The target is a DUF3795 domain-containing protein from Spirochaetota, and the binder is a 92-residue minibinder made mostly of helices. In each round one or two edits go onto the working design, meaning the best design so far, and the result is compared with it. Both the structures and the binding outcomes here are computed estimates taken from predicted interfaces; nothing has been measured.

Target sequence: MNLEGKRDAYCGLYCGACPVFIQTAAAVADGKSDFSNPEGFCLGCKSSVVSGWCAECTLKSCAKAKGYDTCADCADYPCEPMKGFIEAGDWPYHIETPYNIALIKKEGKAAWMNHQKERWSCPGCGTAQDWYAKTCASCGKDQRGYEKKV

Starting design: GSPRELRPETLEERIARAKRRFRRENAAEYRRFMRLFRRFRRQRVRGEPISAAEARAYADAFSEGFPRFGPRAFLREYRRIVRALRRIAARN

Structure prediction before any mutation:
């Protein structure tokens, strides 16, 4: 339970596809980790193990202050901070956010989480795929990850 | 272990403790790095030009700070960011 982390984010991203989350979850499951870089571990922004990026996230602090589970609950969506988050360009997977928010609003978070788990699982072997995966490291099947930028 | 309050510390709990210690022991450096990174992100989001001097300062800070304070899973992206900043810095 606690070893699985939290895969939903306040901003509407799916942490189950985050490369940091996937590596952390694998290390926790295997009982192996390199503590020389403790900031390199994250089990989701709603968990007790959060990287500095997500620990300092203003979208997170805003949603928490308003008592929302996600930004999908906010009448002001899409706000200027959210637009900036989506449009920054350095992390191309942030464009997932409008699609995710729309799906959460339409079908609820539980259904959205199921869709995301399927989307980011390898169709050949079921192994979790990160936002950038072009091939499954486990079975070699093609994946539809985002192009890395900058 | 059983009961949970008396069981050996889980790996998740060990990671959380290691993060707290690391942030405490490196607080000034961590805050300085995060302040520069957020400023860089803001400039990028707003489409504001980055001067050669700013790019040099960012590149110097990030080349050392990303491996130390950032997740290793993003090292390739960090290296690309630093290279782009070095190119801007070289243009004057």

As modelled, the binder's long first helix runs across the target. Near its beginning, Leu11, Arg14 and Ile15 pack on a patch that includes the target's Val28 and Phe35. In the middle, Lys19, Phe22 and Arg23 gather around the target's Pro38 and Glu39. Further along, Phe33 and Phe37 pack on the target's Trp53, Arg38 forms a salt bridge with Glu56, and Arg44 forms one with Asp90. The short second helix adds Phe66, also on Trp53. The loop after it and the third helix bring Pro71, Ala73 and Phe74 against Pro19 and Val20, with Tyr78 on Trp53 and Arg80 and Ile81 near the target's tail at Val150.

The first round tries Y30R/E77Q. Tyr30, on helix 1, lightly touches the target's Glu39 and Gly52; Glu77, on helix 3, packs on Tyr132. The Y30R/E77Q change seems to hurt, and the predicted loss is large. The model no longer places the binder reliably, so there are no new contacts to read. Losing the aromatic ring at position 30 may matter, but the pair doesn't show which edit is responsible.

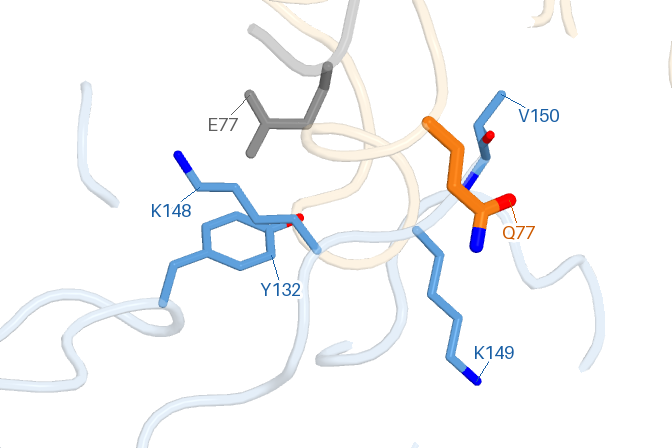
Close-up of E77Q laid onto the earlier design's pose, with the old side chain in gray, the new one in orange and the target's Tyr132, Lys148, Lys149 and Val150 in blue. Dashes in these pictures mark polar contacts in a single prediction; the text counts only contacts that most of the models share.

The next round tries P67G/Y78E. Pro67, on helix 2, makes a backbone hydrogen bond to the target's Asn37, while Tyr78, on helix 3, packs on Trp53 and hydrogen-bonds to it. P67G/Y78E seems to enhance affinity, a plain predicted gain, and both edits join the working design. Gly67 now only grazes Asn37, yet Glu78 keeps both the packing and the hydrogen bond to Trp53. Elsewhere Glu12 gains a hydrogen bond to the backbone of Ser48, and Arg23 loses one to the backbone of Val50. These mixed changes don't fully explain the gain.

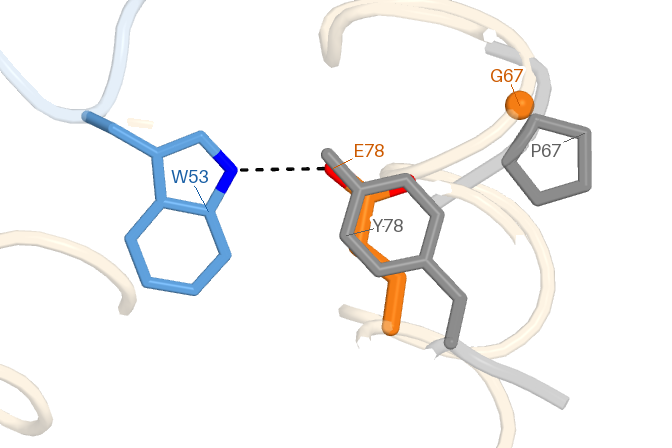
Close-up of Y78E and P67G, with the target's Trp53.

R72Q/R80W comes next, both on helix 3. Arg72 lightly touches the target's Gln23, Asn37 and Gly40. Arg80 hydrogen-bonds to the backbone of Asp90 and Lys149 and packs on Lys149 and Val150. Predicted affinity class for R72Q/R80W: compromised, plainly but not drastically. The working design stays as it was. Trp80 still packs on Asp90, Lys149 and Val150, but the two hydrogen bonds are gone, which is a likely part of the cost.

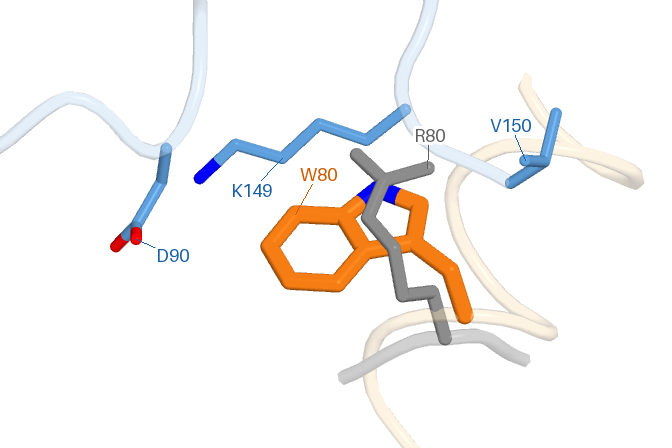
Close-up of R80W, with the target's Asp90, Lys149 and Val150.

This round puts leucine at two places, F37L/P71L. Phe37, on helix 1, packs on the target's Trp53, and Pro71, in the loop before helix 3, packs on Val20 and Trp53. Record — substitution set F37L/P71L; predicted standing against the running best: underperforms it by a wide margin. The binder loses its dependable placement and the edits are dropped. Both old residues meet Trp53, so a poorer fit around that ring is a reasonable guess.

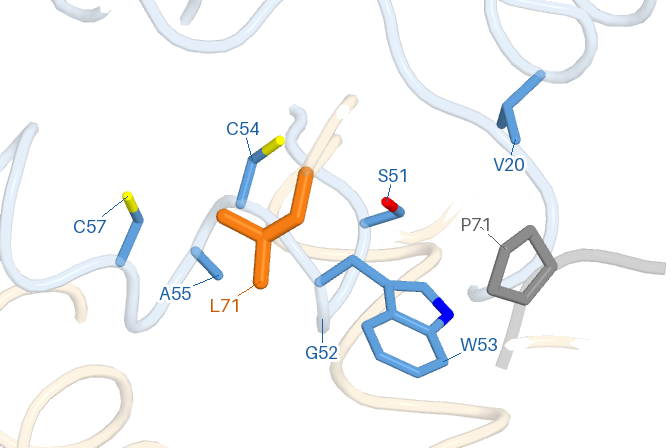
Close-up of P71L laid onto the earlier design's pose, with the target's Val20, Trp53 and neighboring residues from Ser51 to Cys57.

Now K19Y/F69L. Lys19, on helix 1, forms a salt bridge with the target's Glu39, hydrogen-bonds to the backbone of Pro38 and Phe41, and packs on Pro38 and Val49. Phe69, on helix 2, just brushes Glu39. Carrying K19Y/F69L, the binder is predicted to attach to the target much less firmly. No trustworthy pose remains, and the working design is unchanged. Tyrosine has no positive charge to pair with Glu39, which probably contributes.

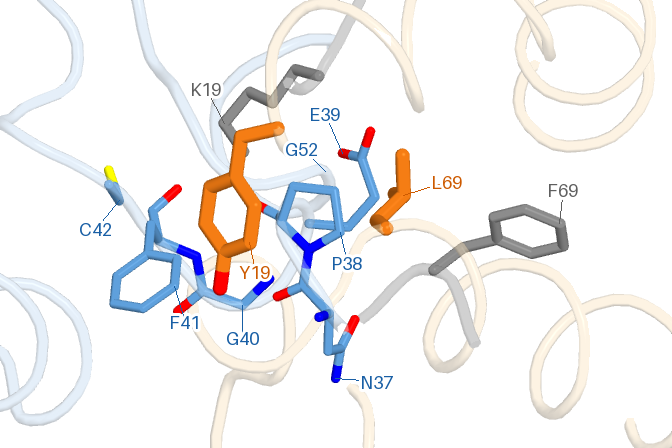
Close-up of K19Y and F69L laid onto the earlier design's pose, with the target's Asn37 to Cys42 and Gly52.

R38K/F69G follows. Arg38, on helix 1, packs on the target's Glu56 and forms a salt bridge with it; Phe69 again has only its slight touch on Glu39. R38K/F69G appears strongly detrimental to predicted binding, and neither edit is kept. The interface can't be read with any confidence. Lysine keeps the positive charge, so charge alone doesn't explain the result; Phe69 may support the fold more than the contact, but the pair leaves this open.

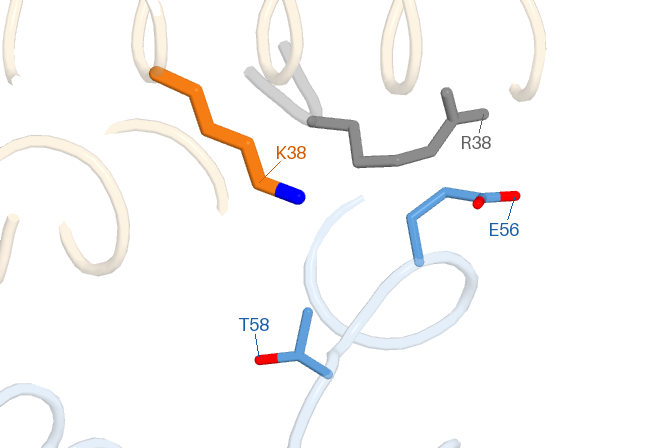
Close-up of R38K laid onto the earlier design's pose, with the target's Glu56 and Thr58.

The next pair is R44Q/P71I. Arg44, near the end of helix 1, forms a salt bridge with the target's Asp90 and hydrogen-bonds to the backbone of Ala88, though it also sits near the like-charged Lys149. Pro71 packs on Val20 and Trp53. The R44Q/P71I change seems to hurt, again with a large predicted loss, and the working design stands. The modelled complex comes apart as a reliable picture. Glutamine is uncharged and can't replace the salt bridge to Asp90, a likely factor alongside whatever P71I costs.

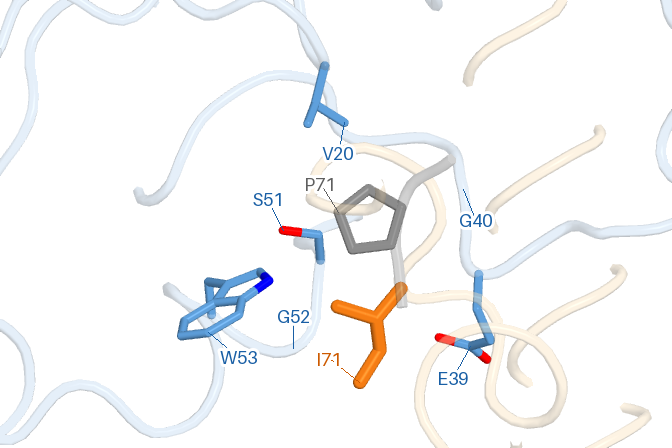
Close-up of P71I laid onto the earlier design's pose, with the target's Val20, Glu39, Gly40 and Ser51 to Trp53.

R14K/R44L stays on helix 1. Arg14 packs on the target's Phe35, and Arg44 has the Asp90 and Ala88 contacts just described. R14K/R44L seems to diminish predicted affinity severely, so both edits are set aside. No believable set of contacts survives. Leucine at position 44 removes the charge facing Asp90, and that is the more obvious suspect, though R14K isn't cleared.

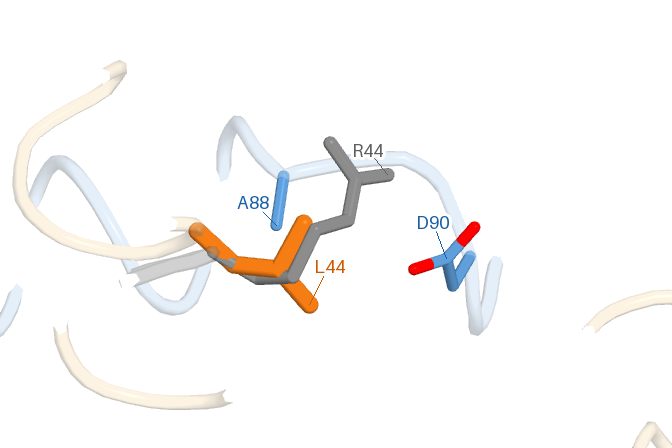
Close-up of R44L laid onto the earlier design's pose, with the target's Ala88 and Asp90.

F22L/E78D is the next set. Phe22, on helix 1, packs on the target's Pro38 and Glu39; Glu78, on helix 3, packs on Trp53 and hydrogen-bonds to it. Predicted affinity class for F22L/E78D: heavily compromised. The working design keeps Phe22 and Glu78, and the variant's own contacts can't be trusted. Aspartate is shorter than glutamate and may not reach Trp53 as well, while leucine gives up a ring; the round doesn't separate the two.

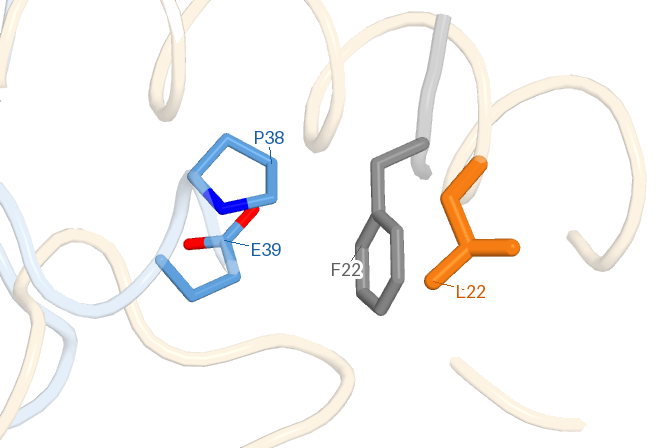
Close-up of F22L laid onto the earlier design's pose, with the target's Pro38 and Glu39.

R23P/F66Y touches helices 1 and 2. Arg23 packs on the target's Glu39 and forms a salt bridge with it, and Phe66 packs on Trp53. Record — substitution set R23P/F66Y; predicted standing against the running best: underperforms it by far. Neither edit carries forward, and the pose is lost. Proline tends to disrupt the middle of a helix and also has no charge for Glu39, so R23P is a plausible main cause.

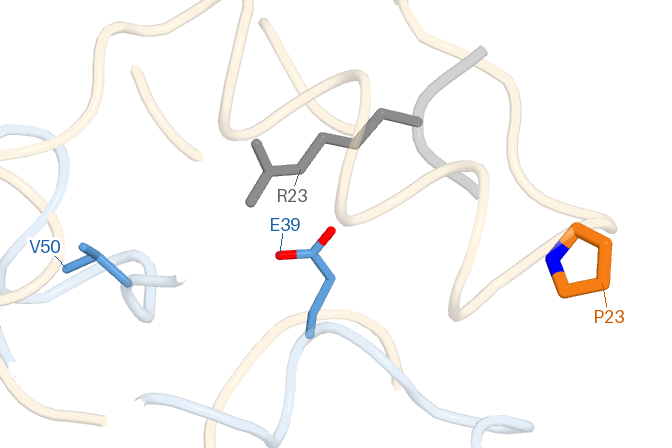
Close-up of R23P laid onto the earlier design's pose, with the target's Glu39 and Val50.

In T10R/F22H, Thr10 lies in the loop before helix 1 and has no steady contact with the target, while Phe22 packs on Pro38 and Glu39. Carrying T10R/F22H, the binder is expected to attach to the target far less firmly. The working design is retained, with no reliable new interface to describe. Histidine is more polar than phenylalanine, which may suit the packing on Pro38 poorly.

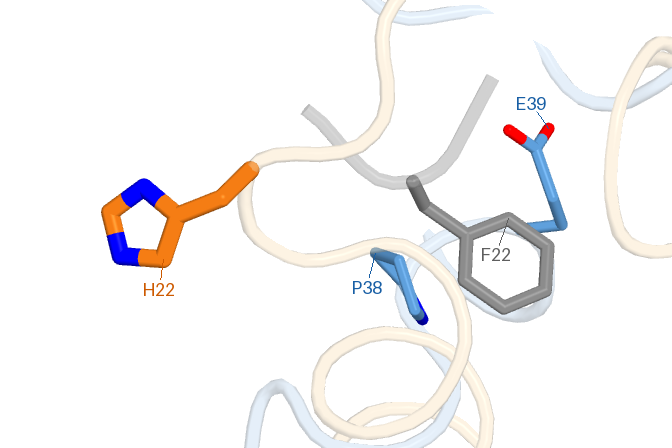
Close-up of F22H laid onto the earlier design's pose, with the target's Pro38 and Glu39.

L11E/E77Q brings back an edit from the first round with a different partner. Leu11, at the start of helix 1, packs on the target's Val28. Glu77 packs on Tyr132 and Lys148 and hydrogen-bonds to Tyr132. L11E/E77Q appears beneficial to predicted binding, a plain gain, and both edits enter the working design. Glu11 still packs on Val28, adds Gly31 and Lys32, and hydrogen-bonds to Ser33 through both its side chain and its backbone. Gln77 now hydrogen-bonds to the backbone of Asp90. The new polar contacts at position 11, close to a lysine, are a likely source of the gain.

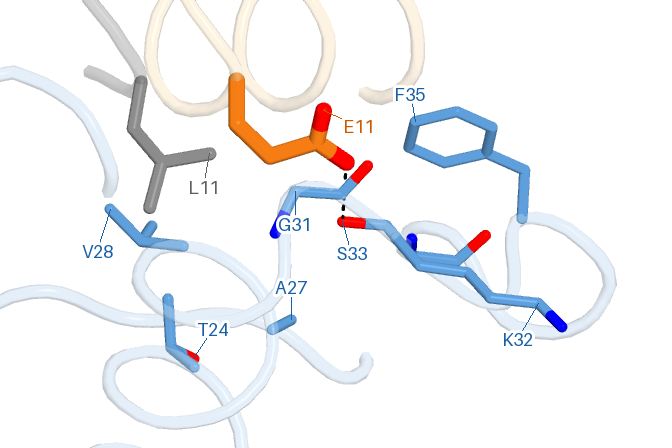
Close-up of L11E, with the target's Thr24, Ala27, Val28, Gly31 to Ser33 and Phe35.

F22Y/Y30R also revisits a first-round edit. Phe22 packs on the target's Pro38 and Glu39, and Tyr30 packs on Glu39. The F22Y/Y30R change seems to hurt, with a large predicted loss, and the working design is unchanged. The placement is again unreliable. Arginine could in principle pair with Glu39, so charge doesn't account for this; the lost ring at position 30 might.

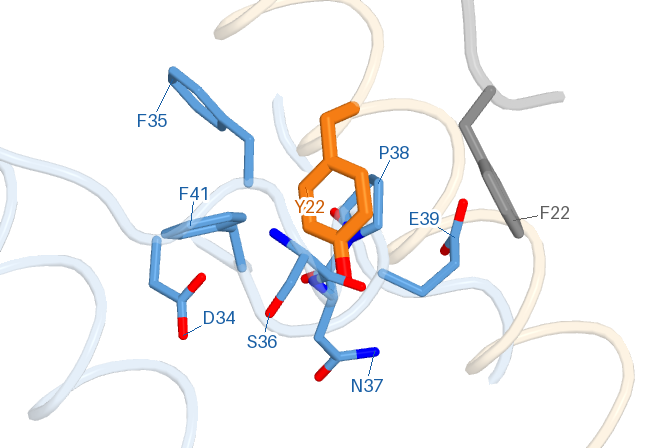
Close-up of F22Y laid onto the earlier design's pose, with the target's Asp34 to Glu39 and Phe41.

F22Y returns in F22Y/R72P. Phe22's contacts are as before, and Arg72, on helix 3, packs on the target's Asn37 and makes a backbone hydrogen bond to it. F22Y/R72P seems to diminish predicted affinity, plainly rather than drastically, and isn't kept. This time the pose holds: Tyr22 still packs on Pro38 and Glu39, but Pro72 merely grazes Asn37 and Gly40. Glu78 also loses its hydrogen bond to Trp53. The lost bond to Asn37 is a likely part of the cost.

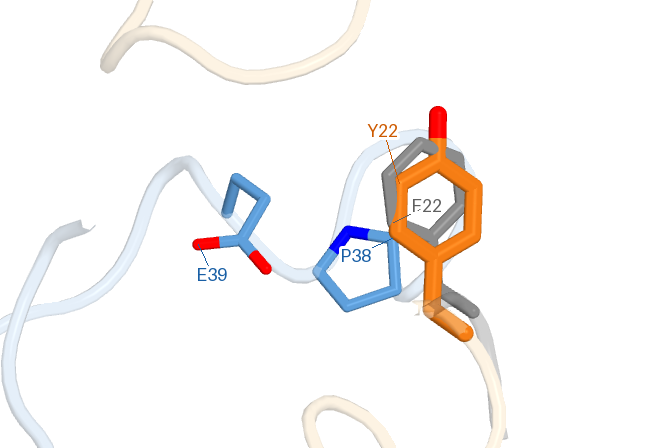
Close-up of F22Y, with the target's Pro38 and Glu39.

K19Q/G70S returns to the middle of helix 1. Lys19 forms its salt bridge with the target's Glu39, hydrogen-bonds to the backbone of Pro38 and Phe41, and packs on Val49. Gly70, in the loop before helix 3, makes a backbone hydrogen bond to Asn37. Predicted affinity class for K19Q/G70S: severely compromised. The working design keeps both old residues, and no firm contacts can be reported. Glutamine is polar but uncharged, so the lost salt bridge is a fair inference, with G70S a possible contributor.

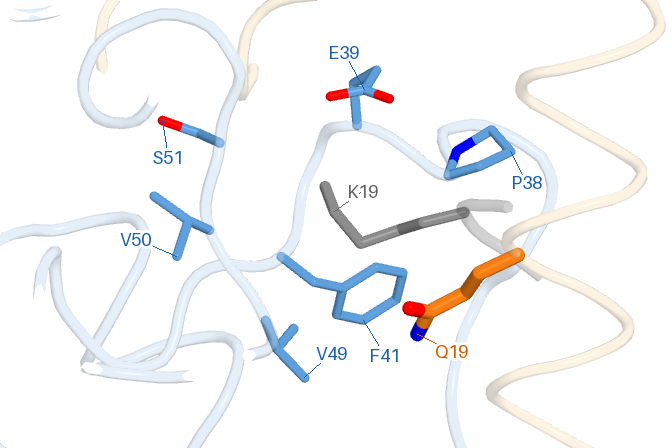
Close-up of K19Q laid onto the earlier design's pose, with the target's Pro38, Glu39, Phe41 and Val49 to Ser51.

K19E/F66L tests the same lysine with another partner, Phe66, which packs on the target's Trp53. Record — substitution set K19E/F66L; predicted standing against the running best: underperforms it heavily. Both edits are discarded along with an uninterpretable pose. Glutamate at position 19 would put a negative charge near the target's Glu39, where like charges should repel.

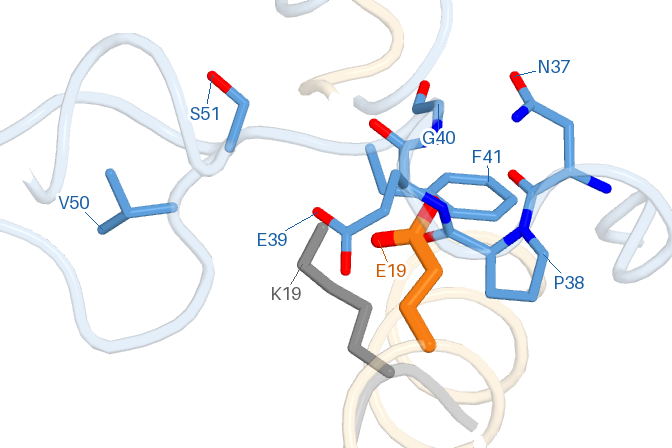
Close-up of K19E laid onto the earlier design's pose, with the target's Asn37 to Phe41, Val50 and Ser51.

E12Q/F66N pairs Glu12, which packs on the target's Leu43 from helix 1, with Phe66 on Trp53. Carrying E12Q/F66N, the binder is predicted to attach to the target much less firmly, and the working design stays put. Its placement is no longer dependable. Asparagine is small and polar, a poor substitute for a ring beside Trp53, though E12Q may share the blame.

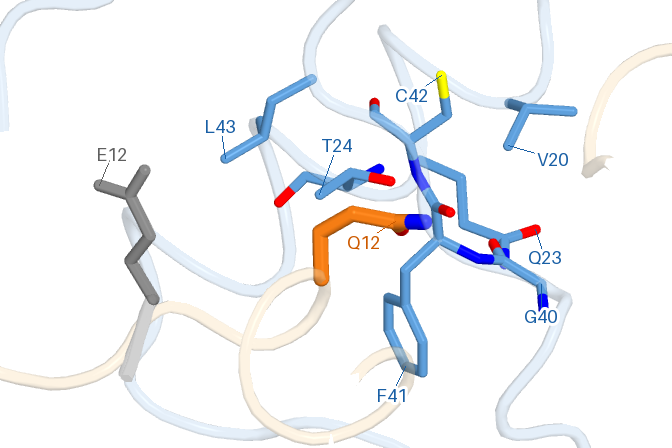
Close-up of E12Q laid onto the earlier design's pose, with the target's Val20, Gln23, Thr24 and Gly40 to Leu43.

P8A/A73V pairs Pro8, in the leading loop with no steady target contact, with Ala73, on helix 3, which packs on the target's Pro19 and Val20. P8A/A73V appears beneficial to predicted binding, a plain gain, and both edits are carried forward. Ala8 still makes no steady contact, and Val73 packs on the same two residues. Glu13 gains packing on Leu3, while Phe74 loses contact with Cys18 and Tyr93. Valine's larger nonpolar side chain probably fills the spot beside Pro19 and Val20 better, though P8A can't be ruled out as a helper.

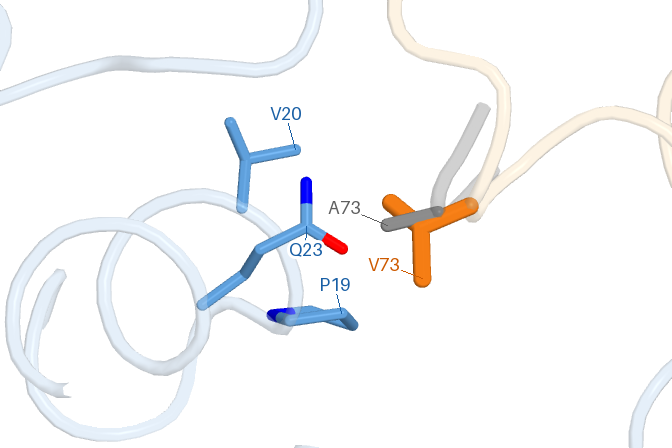
Close-up of A73V, with the target's Pro19, Val20 and Gln23.

This last working design is the best of the run, and it is predicted to bind far better than the starting design. It carries P8A, L11E, P67G, A73V, E77Q and Y78E.

Final design: GSPRELRAETEEERIARAKRRFRRENAAEYRRFMRLFRRFRRQRVRGEPISAAEARAYADAFSEGFGRFGPRVFLRQERRIVRALRRIAARN

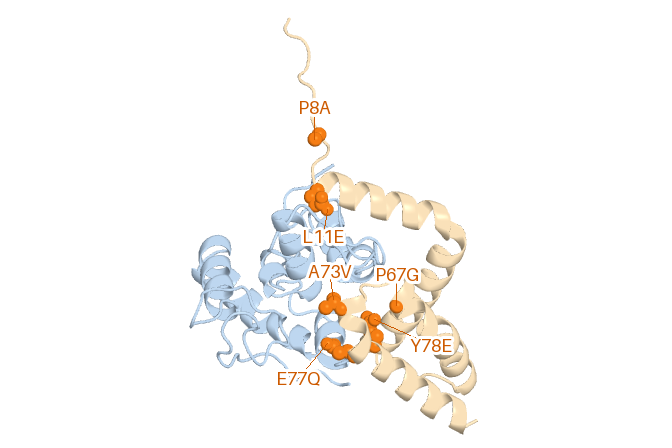
The whole final complex, with the target in pale blue, the binder in pale orange and the side chains that differ from the start as orange spheres.

Taken together, the predictions favor a binder that meets three features of this target. The first is the acidic spot at Glu39. Lys19 and Arg23 both form salt bridges there, and tyrosine, glutamine and glutamate at position 19 all coincide with large losses, so a positive charge looks well worth keeping. The second is Trp53, ringed by Phe33, Phe37, Phe66, Pro71 and Glu78. Every set that alters Phe37, Phe66 or Pro71 fares far worse, so aromatic rings at 37 and 66 and proline at 71 are the safer choices. Glutamate serves well at 78, while shortening it to aspartate is doubtful. The third is the nonpolar patch at Pro19 and Val20, where valine at 73 looks a little better suited than alanine.

Around these, arginine at 38 and 44 faces the target's Glu56 and Asp90, and the predictions favor leaving both alone. Glutamate at 11 suits the stretch from Gly31 to Ser33. Phe22 belongs against Pro38; tyrosine can make the same contacts there but has not been part of a gain. Tyr30 is best not exchanged for arginine, which sits in two heavy losses, whereas E77Q appears in both a loss and a gain and so looks tolerable. Arg72 and Arg80 also seem worth keeping, for their ties to Asn37 and the target's tail. Because the edits came in pairs, each of these lessons is a lead rather than a proof, strongest where the same position falters with several different partners.